Side-chain changes in a minibinder for a Gossypium disease resistance protein

The starting design was a 92-residue minibinder with strands near its N-terminus followed by helices, and it had no reliable modelled position on its target, a disease resistance protein from cotton (Gossypium). All structures and effects on binding described here came from computation, not from experiment.

Target sequence, possibly a single domain: MSWLILAPNLRDLVISWCPEMEEILSEEKLGEVADVIGISYPKPFLKLETLYLSCLPKLKSIYWDALPFPCLKLIHIGGCRELKKLPLNSNSAKGNLLSIEGSKDWWARVEWKNEATRDAFLPSFKLLY

Starting binder: QQYYMAIIRSGDGGEYYIAILDKDGNLVEAFPIPANENPELVRELRRLRRKYLRAAAREPDPDLRREKFEETARLFRRLLGEDLEEAYRELQ

Predicted complex (target, then binder):
Amino acid sequence: MSWLILAPNLRDLVISWCPEMEEILSEEKLGEVADVIGISYPKPFLKLETLYLSCLPKLKSIYWDALPFPCLKLIHIGGCRELKKLPLNSNSAKGNLLSIEGSKDWWARVEWKNEATRDAFLPSFKLLY
Amino acid sequence: QQYYMAIIRSGDGGEYYIAILDKDGNLVEAFPIPANENPELVRELRRLRRKYLRAAAREPDPDLRREKFEETARLFRRLLGEDLEEAYRELQ
Repeated sequence: MSWLILAPNLRDLVISWCPEMEEILSEEKLGEVADVIGISYPKPFLKLETLYLSCLPKLKSIYWDALPFPCLKLIHIGGCRELKKLPLNSNSAKGNLLSIEGSKDWWARVEWKNEATRDAFLPSFKLLY
Repeated sequence: QQYYMAIIRSGDGGEYYIAILDKDGNLVEAFPIPANENPELVRELRRLRRKYLRAAAREPDPDLRREKFEETARLFRRLLGEDLEEAYRELQ
């Protein structure tokens, strides 16, 4: 979804029932866009408040690196069985009242960069089912 | 060609939009929500709801089937302002 770099004021993103989607933003594809327009793209999601992902069975990646998410308030993950990595480090969404909604089984499958990052986000987890 | 759907909200206007994407994730079209002022869009959203409920019913894993039903109900409650029970009663 390379067009996301053209929407810097995006506050809410809801993606559902895209059965072939494997990634939301691709480093390779965004590199190709940057080459065409002759400038680097800004970091995405700088104003995003809601990231709502549901029924995405092949989704493996949101973003290839950690993002600051300075405005993020809600992450919802439902029916995304292949999504094991979140684009978060221990400084992501810092100071926000963040809610991360998902199933217990999904949360258990998340691969965290380290224990400190997991511990930073564990208080934000809300059981969805 | 198969299309994807996303819901977006920009800070500039504050309104929610349904974004229609092609299979490569390119923006094709966007519609404001709630969709009640566009009867053709409402009809297509109800058709999509039926399609997704049928797809969820075919899921053999009972836990994933339940998740798909619940996620579909949440999605179309936002898009149409209708819950699944009310829509189901209308089909009976």

Every mutation was in the binder. Each variant was built on and compared with the reference, meaning the best design up to that point.

1. Ser10 to Glu in the first strand, with Ala55 to Arg in the first helix, was predicted to destabilize the complex. Both introduced a charge, but neither design docked convincingly, so no contact could explain the difference. The starting design remained the reference.

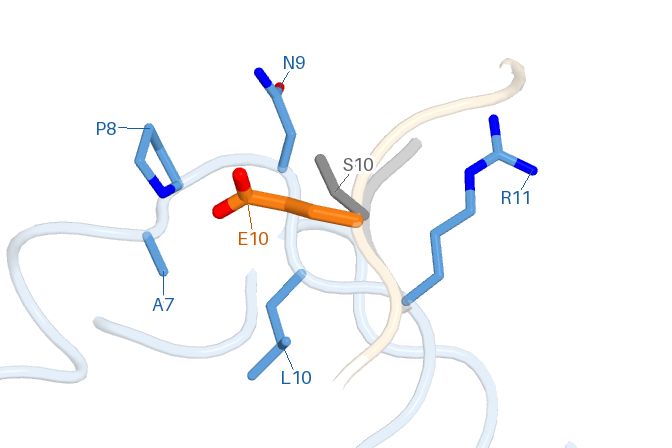
Ser10 to Glu near target Asn9, Leu10 and Arg11, with the old side chain gray, the new one orange and target residues blue. Dashes in these pictures mark polar contacts in a single prediction; the text follows the consensus of the predictions, so the two can differ.

2. Glu67 to Ser and Leu75 to Glu, both in the second helix, were also predicted to destabilize the complex. One removed an acid and the other put an acid in place of a hydrophobic side chain. The placement stayed too uncertain to interpret, and neither was kept.

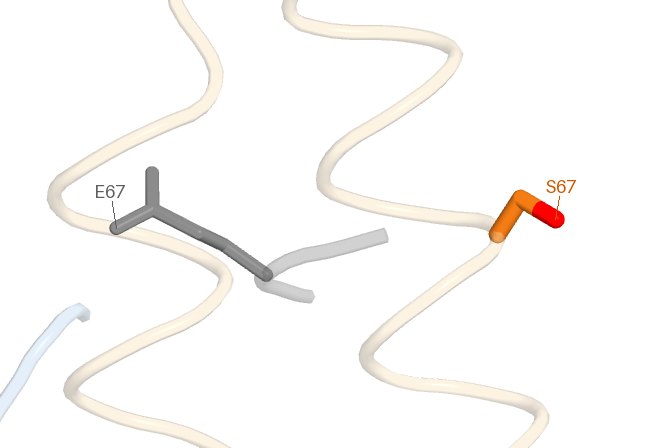
Glu67 to Ser, with the old binder laid onto the new pose and no target residue near enough to draw.

3. Ala6 to Val and Ser10 to Leu, both in the first strand, were predicted to stabilize the complex greatly. A well-defined arrangement appeared, with Val6 against target Ile15 and binder Leu10 against target Asn9 and Leu10. The added hydrophobic surface probably helped seat the strand, though the credit could not be divided. This variant became the reference.

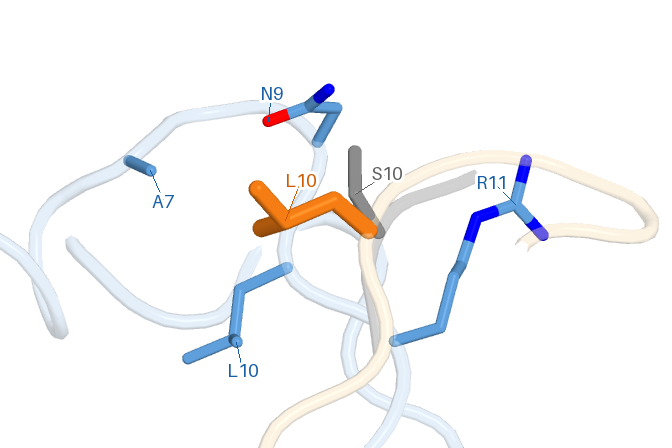
Ser10 to Leu beside target Ala7, Asn9, Leu10 and Arg11.

4. For Glu44 to Asp with Tyr52 to Phe, both in the first helix, the prediction was a strongly destabilized complex. Glu44 had made no consistent target contact, while binder Tyr52 had rested on target Trp17. The variant no longer docked reliably, which the old contacts did little to explain, and it was dropped.

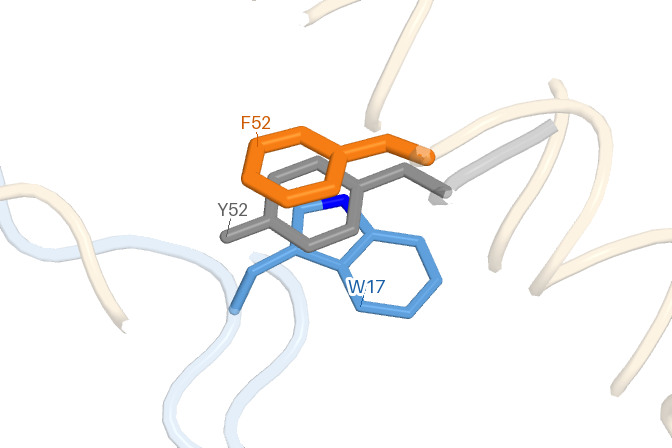
Binder Tyr52 to Phe beside target Trp17.

5. Leu10 to Glu, with Asp12 to His in the following loop, was predicted to destabilize the complex severely. Binder Glu10 only grazed target Asn9 and Arg11, and the hydrogen bond from binder Tyr16 to target Asp12 disappeared. His12 removed a like-charge pairing with target Glu49, but any relief was apparently outweighed by the losses. The reference stood.

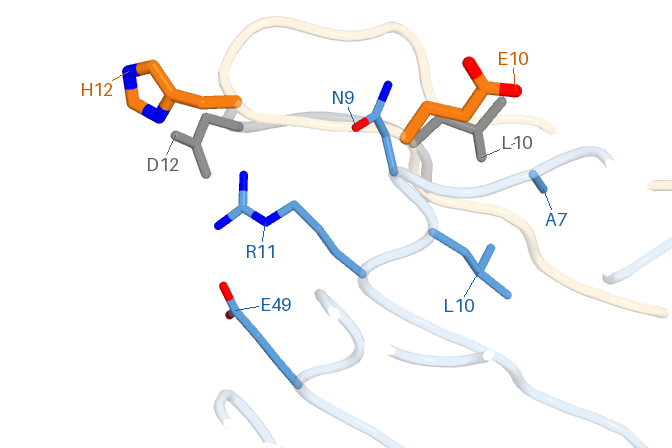
Leu10 to Glu and Asp12 to His near target Asn9, Leu10, Arg11 and Glu49.

6. Leu10 to Phe and the loop mutation Leu27 to Ile gave a large predicted destabilization. Phe10 kept contact with target Leu10 but not Asn9, and Ile27 lay on target Trp3 where leucine had brushed Leu4. Binder Ile8 also left target Leu4. Both new residues were hydrophobic, suggesting that shape mattered too. Neither was retained.

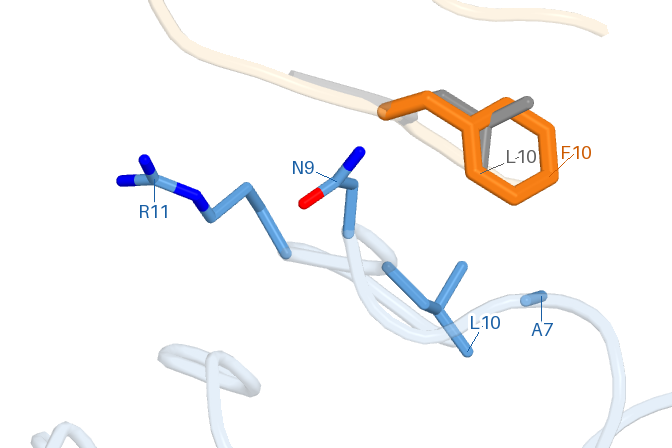
Leu10 to Phe near target Asn9, Leu10 and Arg11.

7. Gly25 to Tyr in a loop, with Glu71 to Tyr in the second helix, was predicted to leave the complex far less stable. Tyr25 reached target Met1, Cys18 and Met21. However, Glu71 had hydrogen-bonded to target Tyr52, His76 and Tyr129, and Tyr71 kept only the bond to His76. A carboxylate can accept hydrogen bonds from several directions, which may suit this site better than a lone hydroxyl. Both were discarded.

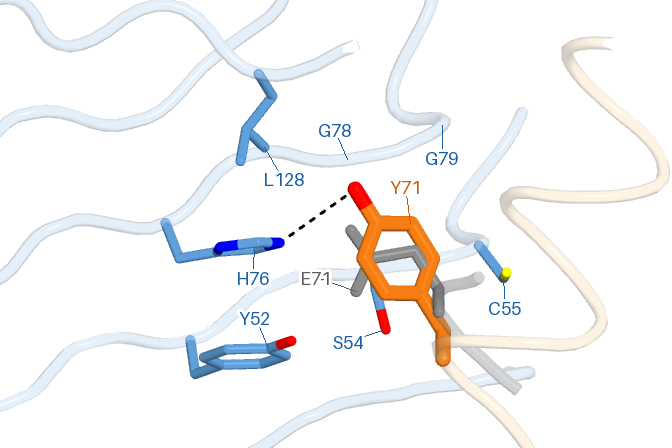
Glu71 to Tyr among target Tyr52, Ser54, Cys55, His76 and Gly78.

8. Tyr4 to Phe and Leu10 to Ala, both in the first strand, were predicted to destabilize the complex heavily. Phe4 touched target Cys18 and Met21 as tyrosine had, but Ala10 hardly reached the target, and binder Tyr16 lost its hold on target Asp12. The shortened side chain at position 10 was the likelier cause. The reference was unchanged.

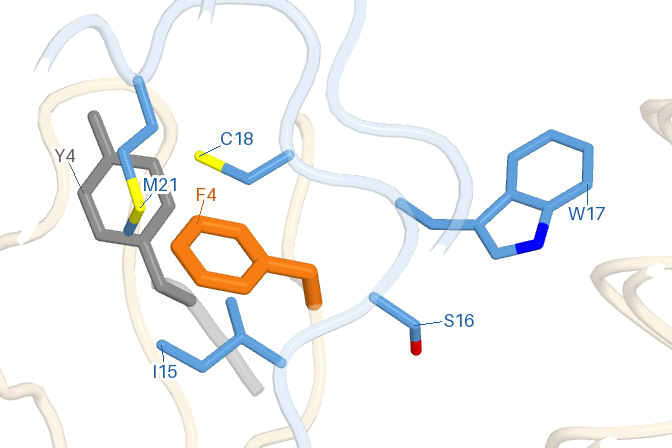
Tyr4 to Phe near target Cys18 and Met21, with the old binder laid onto the new pose.

9. With Arg9 to Trp in the first strand and Leu64 to Tyr in the second helix, predicted stability fell sharply. Arg9 had formed salt bridges to target Asp12 and Glu49, plus backbone hydrogen bonds to target Arg11 and Asp12. Trp9 merely leaned on that arginine. Tyr64 kept leucine's contacts and added a hydrogen bond to the backbone of target Gly79, so the lost charge pairing probably dominated. Neither was carried forward.

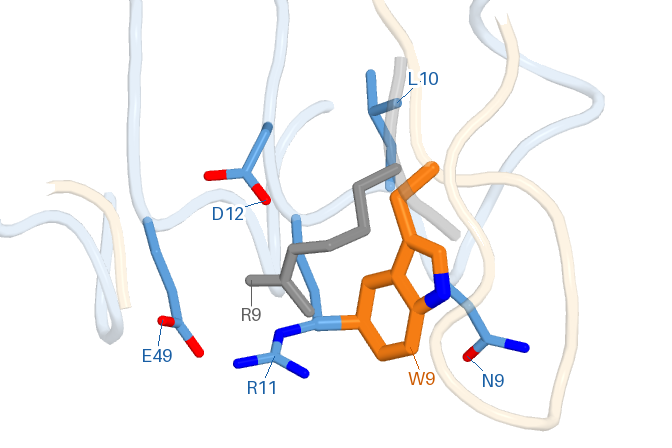
Arg9 to Trp near target Arg11, Asp12 and Glu49.

10. Met5 to Phe in the first strand and Leu21 to Gly in the second were predicted to destabilize the complex substantially. Phe5 gained packing and a backbone hydrogen bond with target Ser16, but Gly21 gave up the contact with target Leu4. Glycine also tends to weaken strands, which may have added to the cost. The pair was dropped.

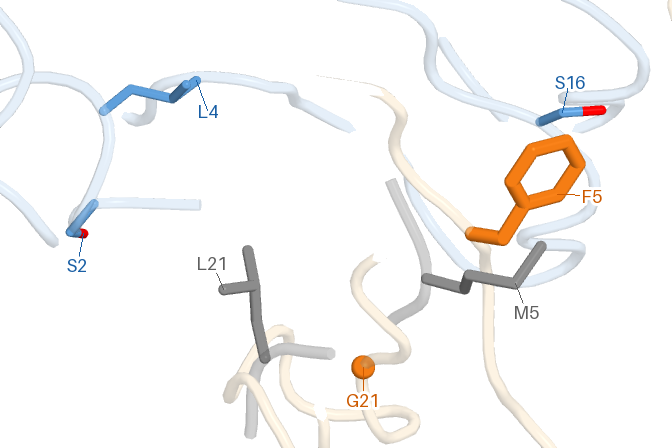
Met5 to Phe and Leu21 to Gly with target Ser2, Leu4 and Ser16.

11. Combining Leu10 to Gly with Lys68 to Glu in the second helix brought a large predicted destabilization. Binder Leu10 had covered target Asn9 and Leu10, and Lys68 had lain against target Trp17 and Cys55. The variant had no dependable placement, perhaps because both patches lost nonpolar surface. The reference stayed.

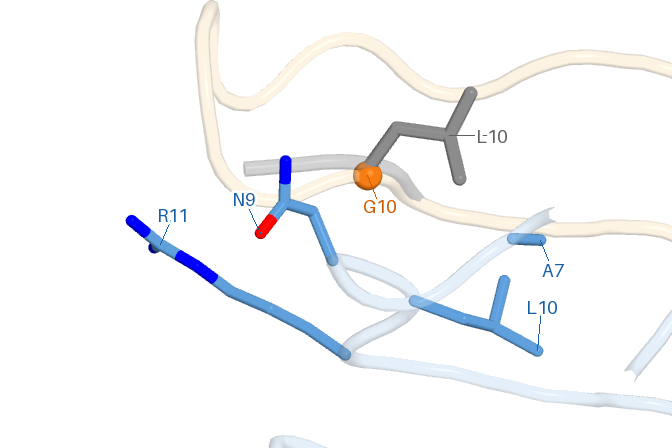
Leu10 to Gly near target Ala7, Asn9, Leu10 and Arg11.

12. Val6 to Lys with Tyr52 to Phe was predicted to make the complex much less stable. Again the docking became uncertain. A charged lysine would be a poor match for target Ile15, where valine had sat, although the second mutation, beside target Trp17, could also have contributed. Neither was kept.

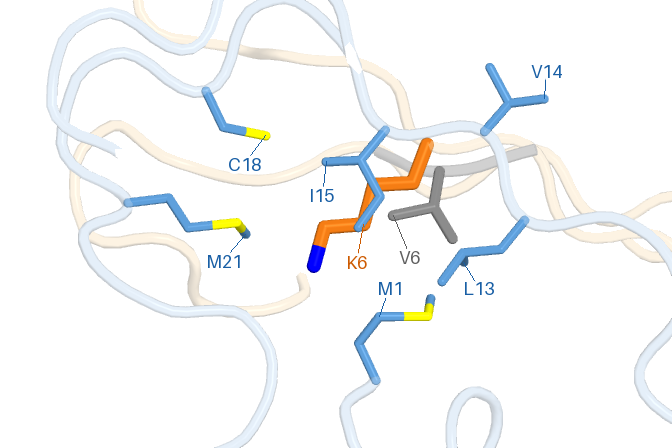
Val6 to Lys near target Leu13, Val14, Ile15 and Met21.

13. Lys68 to Tyr and Arg78 to Met, both in the second helix, were predicted to stabilize the complex. Tyr68 kept the contacts with target Trp17 and Cys55 and extended to Gly79, while Met78 brushed target Val14 where arginine had no lasting contact. Binder Gly25 lost its backbone hydrogen bonds to target Ser2 and Trp3. An aromatic ring beside tryptophan plausibly explained the gain, though it was not tested alone. This variant became the reference.

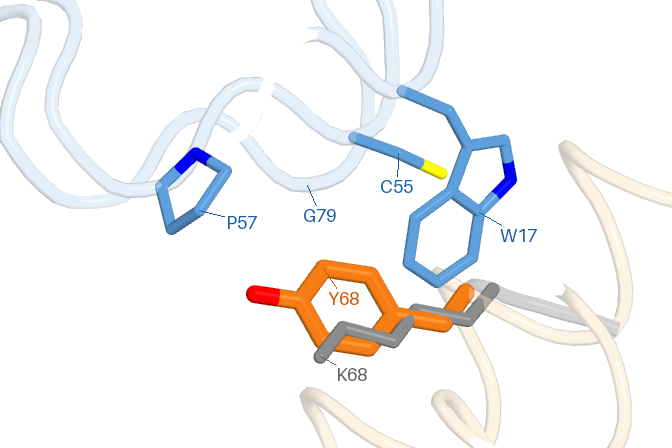
Lys68 to Tyr among target Trp17, Cys55, Pro57 and Gly79.

14. The loop mutations Gly11 to Ala and Asp24 to Ile were predicted to destabilize the complex markedly. Ala11 kept the backbone hydrogen bond to target Asn9 and added packing on target Asn9 and Lys47, while Ile24 lost a faint contact with target Ser2. Binder Arg9, however, lost its salt bridge to target Glu49 and sat near the like-charged target Arg11. The added methyl may have disturbed this end of the strand. Both were set aside.

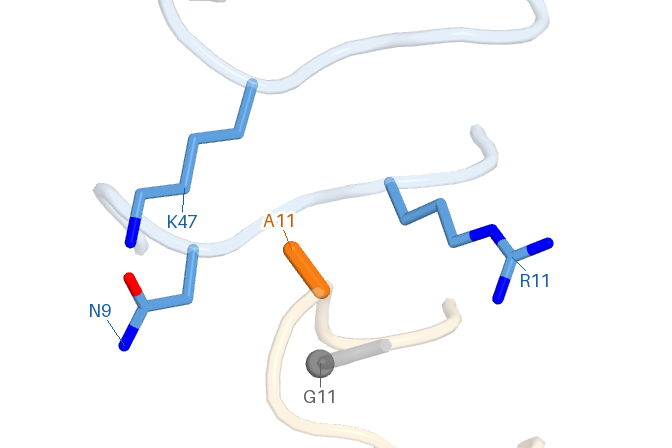
Gly11 to Ala near target Asn9, Arg11 and Lys47.

15. Asp12 to Glu together with Tyr52 to Phe also produced a large predicted destabilization. Glu12 was clear of target Glu49, and Phe52 still rested on target Trp17. The damage seemed to lie elsewhere, as binder Ile8 and Leu21 both left target Leu4 and binder Arg9 approached target Arg11. The reference held.

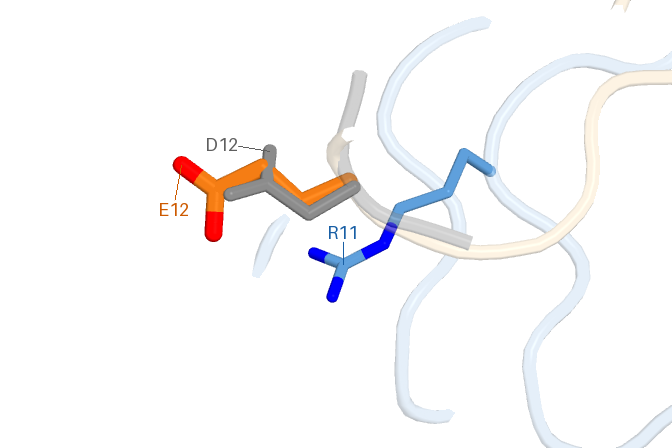
Asp12 to Glu beside target Arg11.

16. When Leu21 to Phe was paired with Tyr52 to Phe, the complex was predicted to be far less stable. Phe21 added target Met1 to its contact with Leu4, and Phe52 stayed on target Trp17. Yet binder Tyr4, Val6 and Ile8 lost target Met21, Ile15 and Leu4, respectively, so the larger ring may have displaced the first strand. Neither was retained.

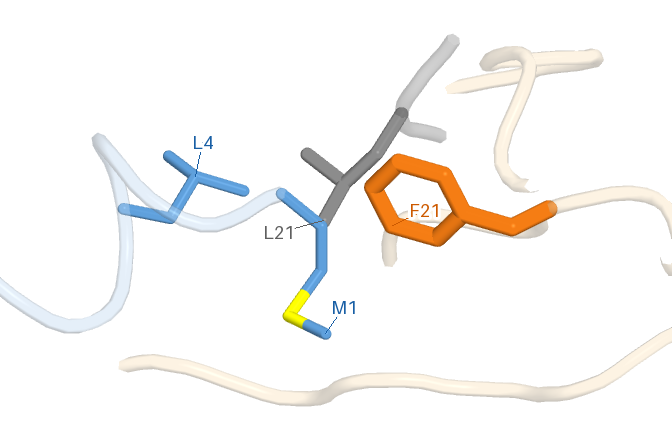
Leu21 to Phe near target Met1 and Leu4, with the old binder laid onto the new pose.

17. Val6 to Leu and Leu27 to Phe were predicted to destabilize the complex strongly. The binder shifted, leaving Leu6 only skimming target Val14 and Ile15. Phe27 stayed on target Leu4, but binder Tyr4 and Ile8 lost their contacts with target Met21 and Leu4. This patch apparently had little room for extra bulk, and both were dropped.

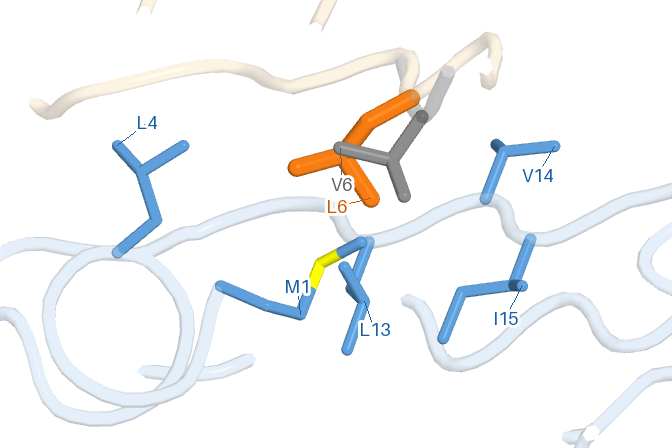
Val6 to Leu near target Leu4, Val14 and Ile15.

18. Leu64 to Asp and Thr72 to Phe, both in the second helix, led to a steep fall in predicted stability. Asp64 traded packing on target Gly79 and Arg81 for a salt bridge to that arginine. Phe72 lost threonine's hydrogen bond to target Trp17, and binder Tyr52, Ala55 and Ala56 all lost that tryptophan too, suggesting that its pocket had been disrupted. The reference was kept.

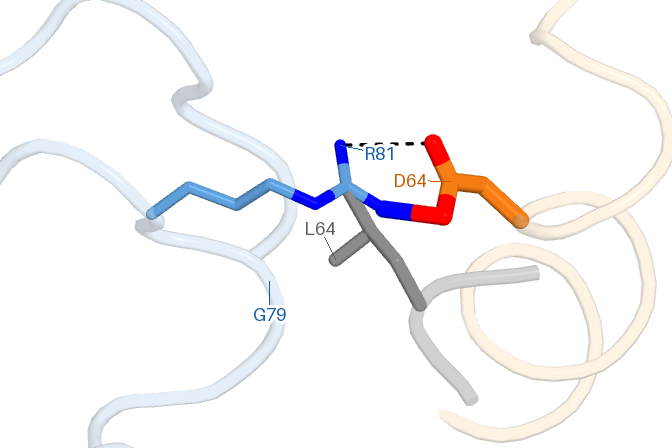
Leu64 to Asp beside target Gly79 and Arg81.

19. Asp24 to Val with Glu71 to Leu was predicted to destabilize the complex greatly. No reliable docking remained. Asp24 had only grazed target Ser2, whereas Glu71 had hydrogen-bonded to target Tyr52, His76 and Tyr129. A leucine side chain cannot make those bonds, so it was the more probable cause. Neither was kept.

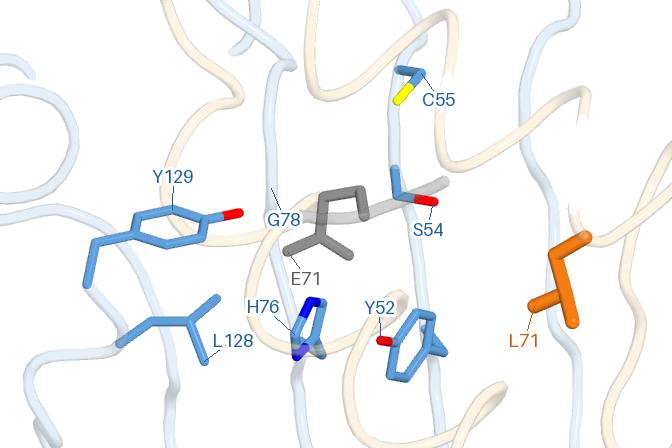
Glu71 to Leu near target Tyr52, His76 and Tyr129, with the variant laid onto the earlier design's pose.

The best design overall was variant 13, carrying Ala6 to Val, Ser10 to Leu, Lys68 to Tyr and Arg78 to Met. It had a confidently modelled interface and was predicted to form a much more stable complex than the start.

Final binder: QQYYMVIIRLGDGGEYYIAILDKDGNLVEAFPIPANENPELVRELRRLRRKYLRAAAREPDPDLRREYFEETARLFRMLLGEDLEEAYRELQ

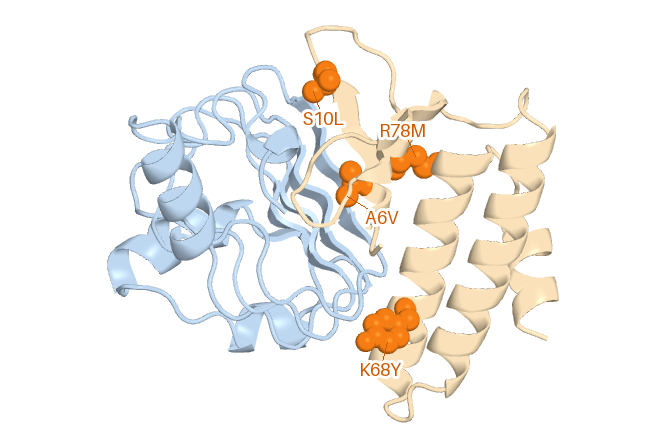
The final complex, with the target pale blue, the binder pale orange and side chains differing from the start as orange spheres.

Since the mutations came in pairs, preferences at single positions remained inferences. Along the first strand, the predictions favored backbone hydrogen bonds from binder Ile7, Arg9 and Gly11, with Arg9 also supplying a positive charge for target Asp12 and Glu49. They favored closely fitted aliphatic side chains: Val6 on target Ile15, Leu10 on target Asn9 and Leu10, and Ile8, Leu21 and Leu27 around target Leu4.

On the helices, the predictions favored surrounding target Trp17 with aromatic Tyr52 and Tyr68, small Ala55 and Ala56, and hydrogen-bonding Thr72. They also favored Leu64 against target Gly79 and Arg81, and a carboxylate at position 71 for target Tyr52, His76 and Tyr129.

The changes to avoid, on these predictions, were charge or extra bulk at binder position 6, smaller, acidic or aromatic residues at 10, a large ring at 72, and loss of Arg9 or Glu71. Every variant with Tyr52 to Phe also fared poorly, although that mutation was never isolated. New contacts generally did not pay when existing ones around target Leu4 or Trp17 were lost.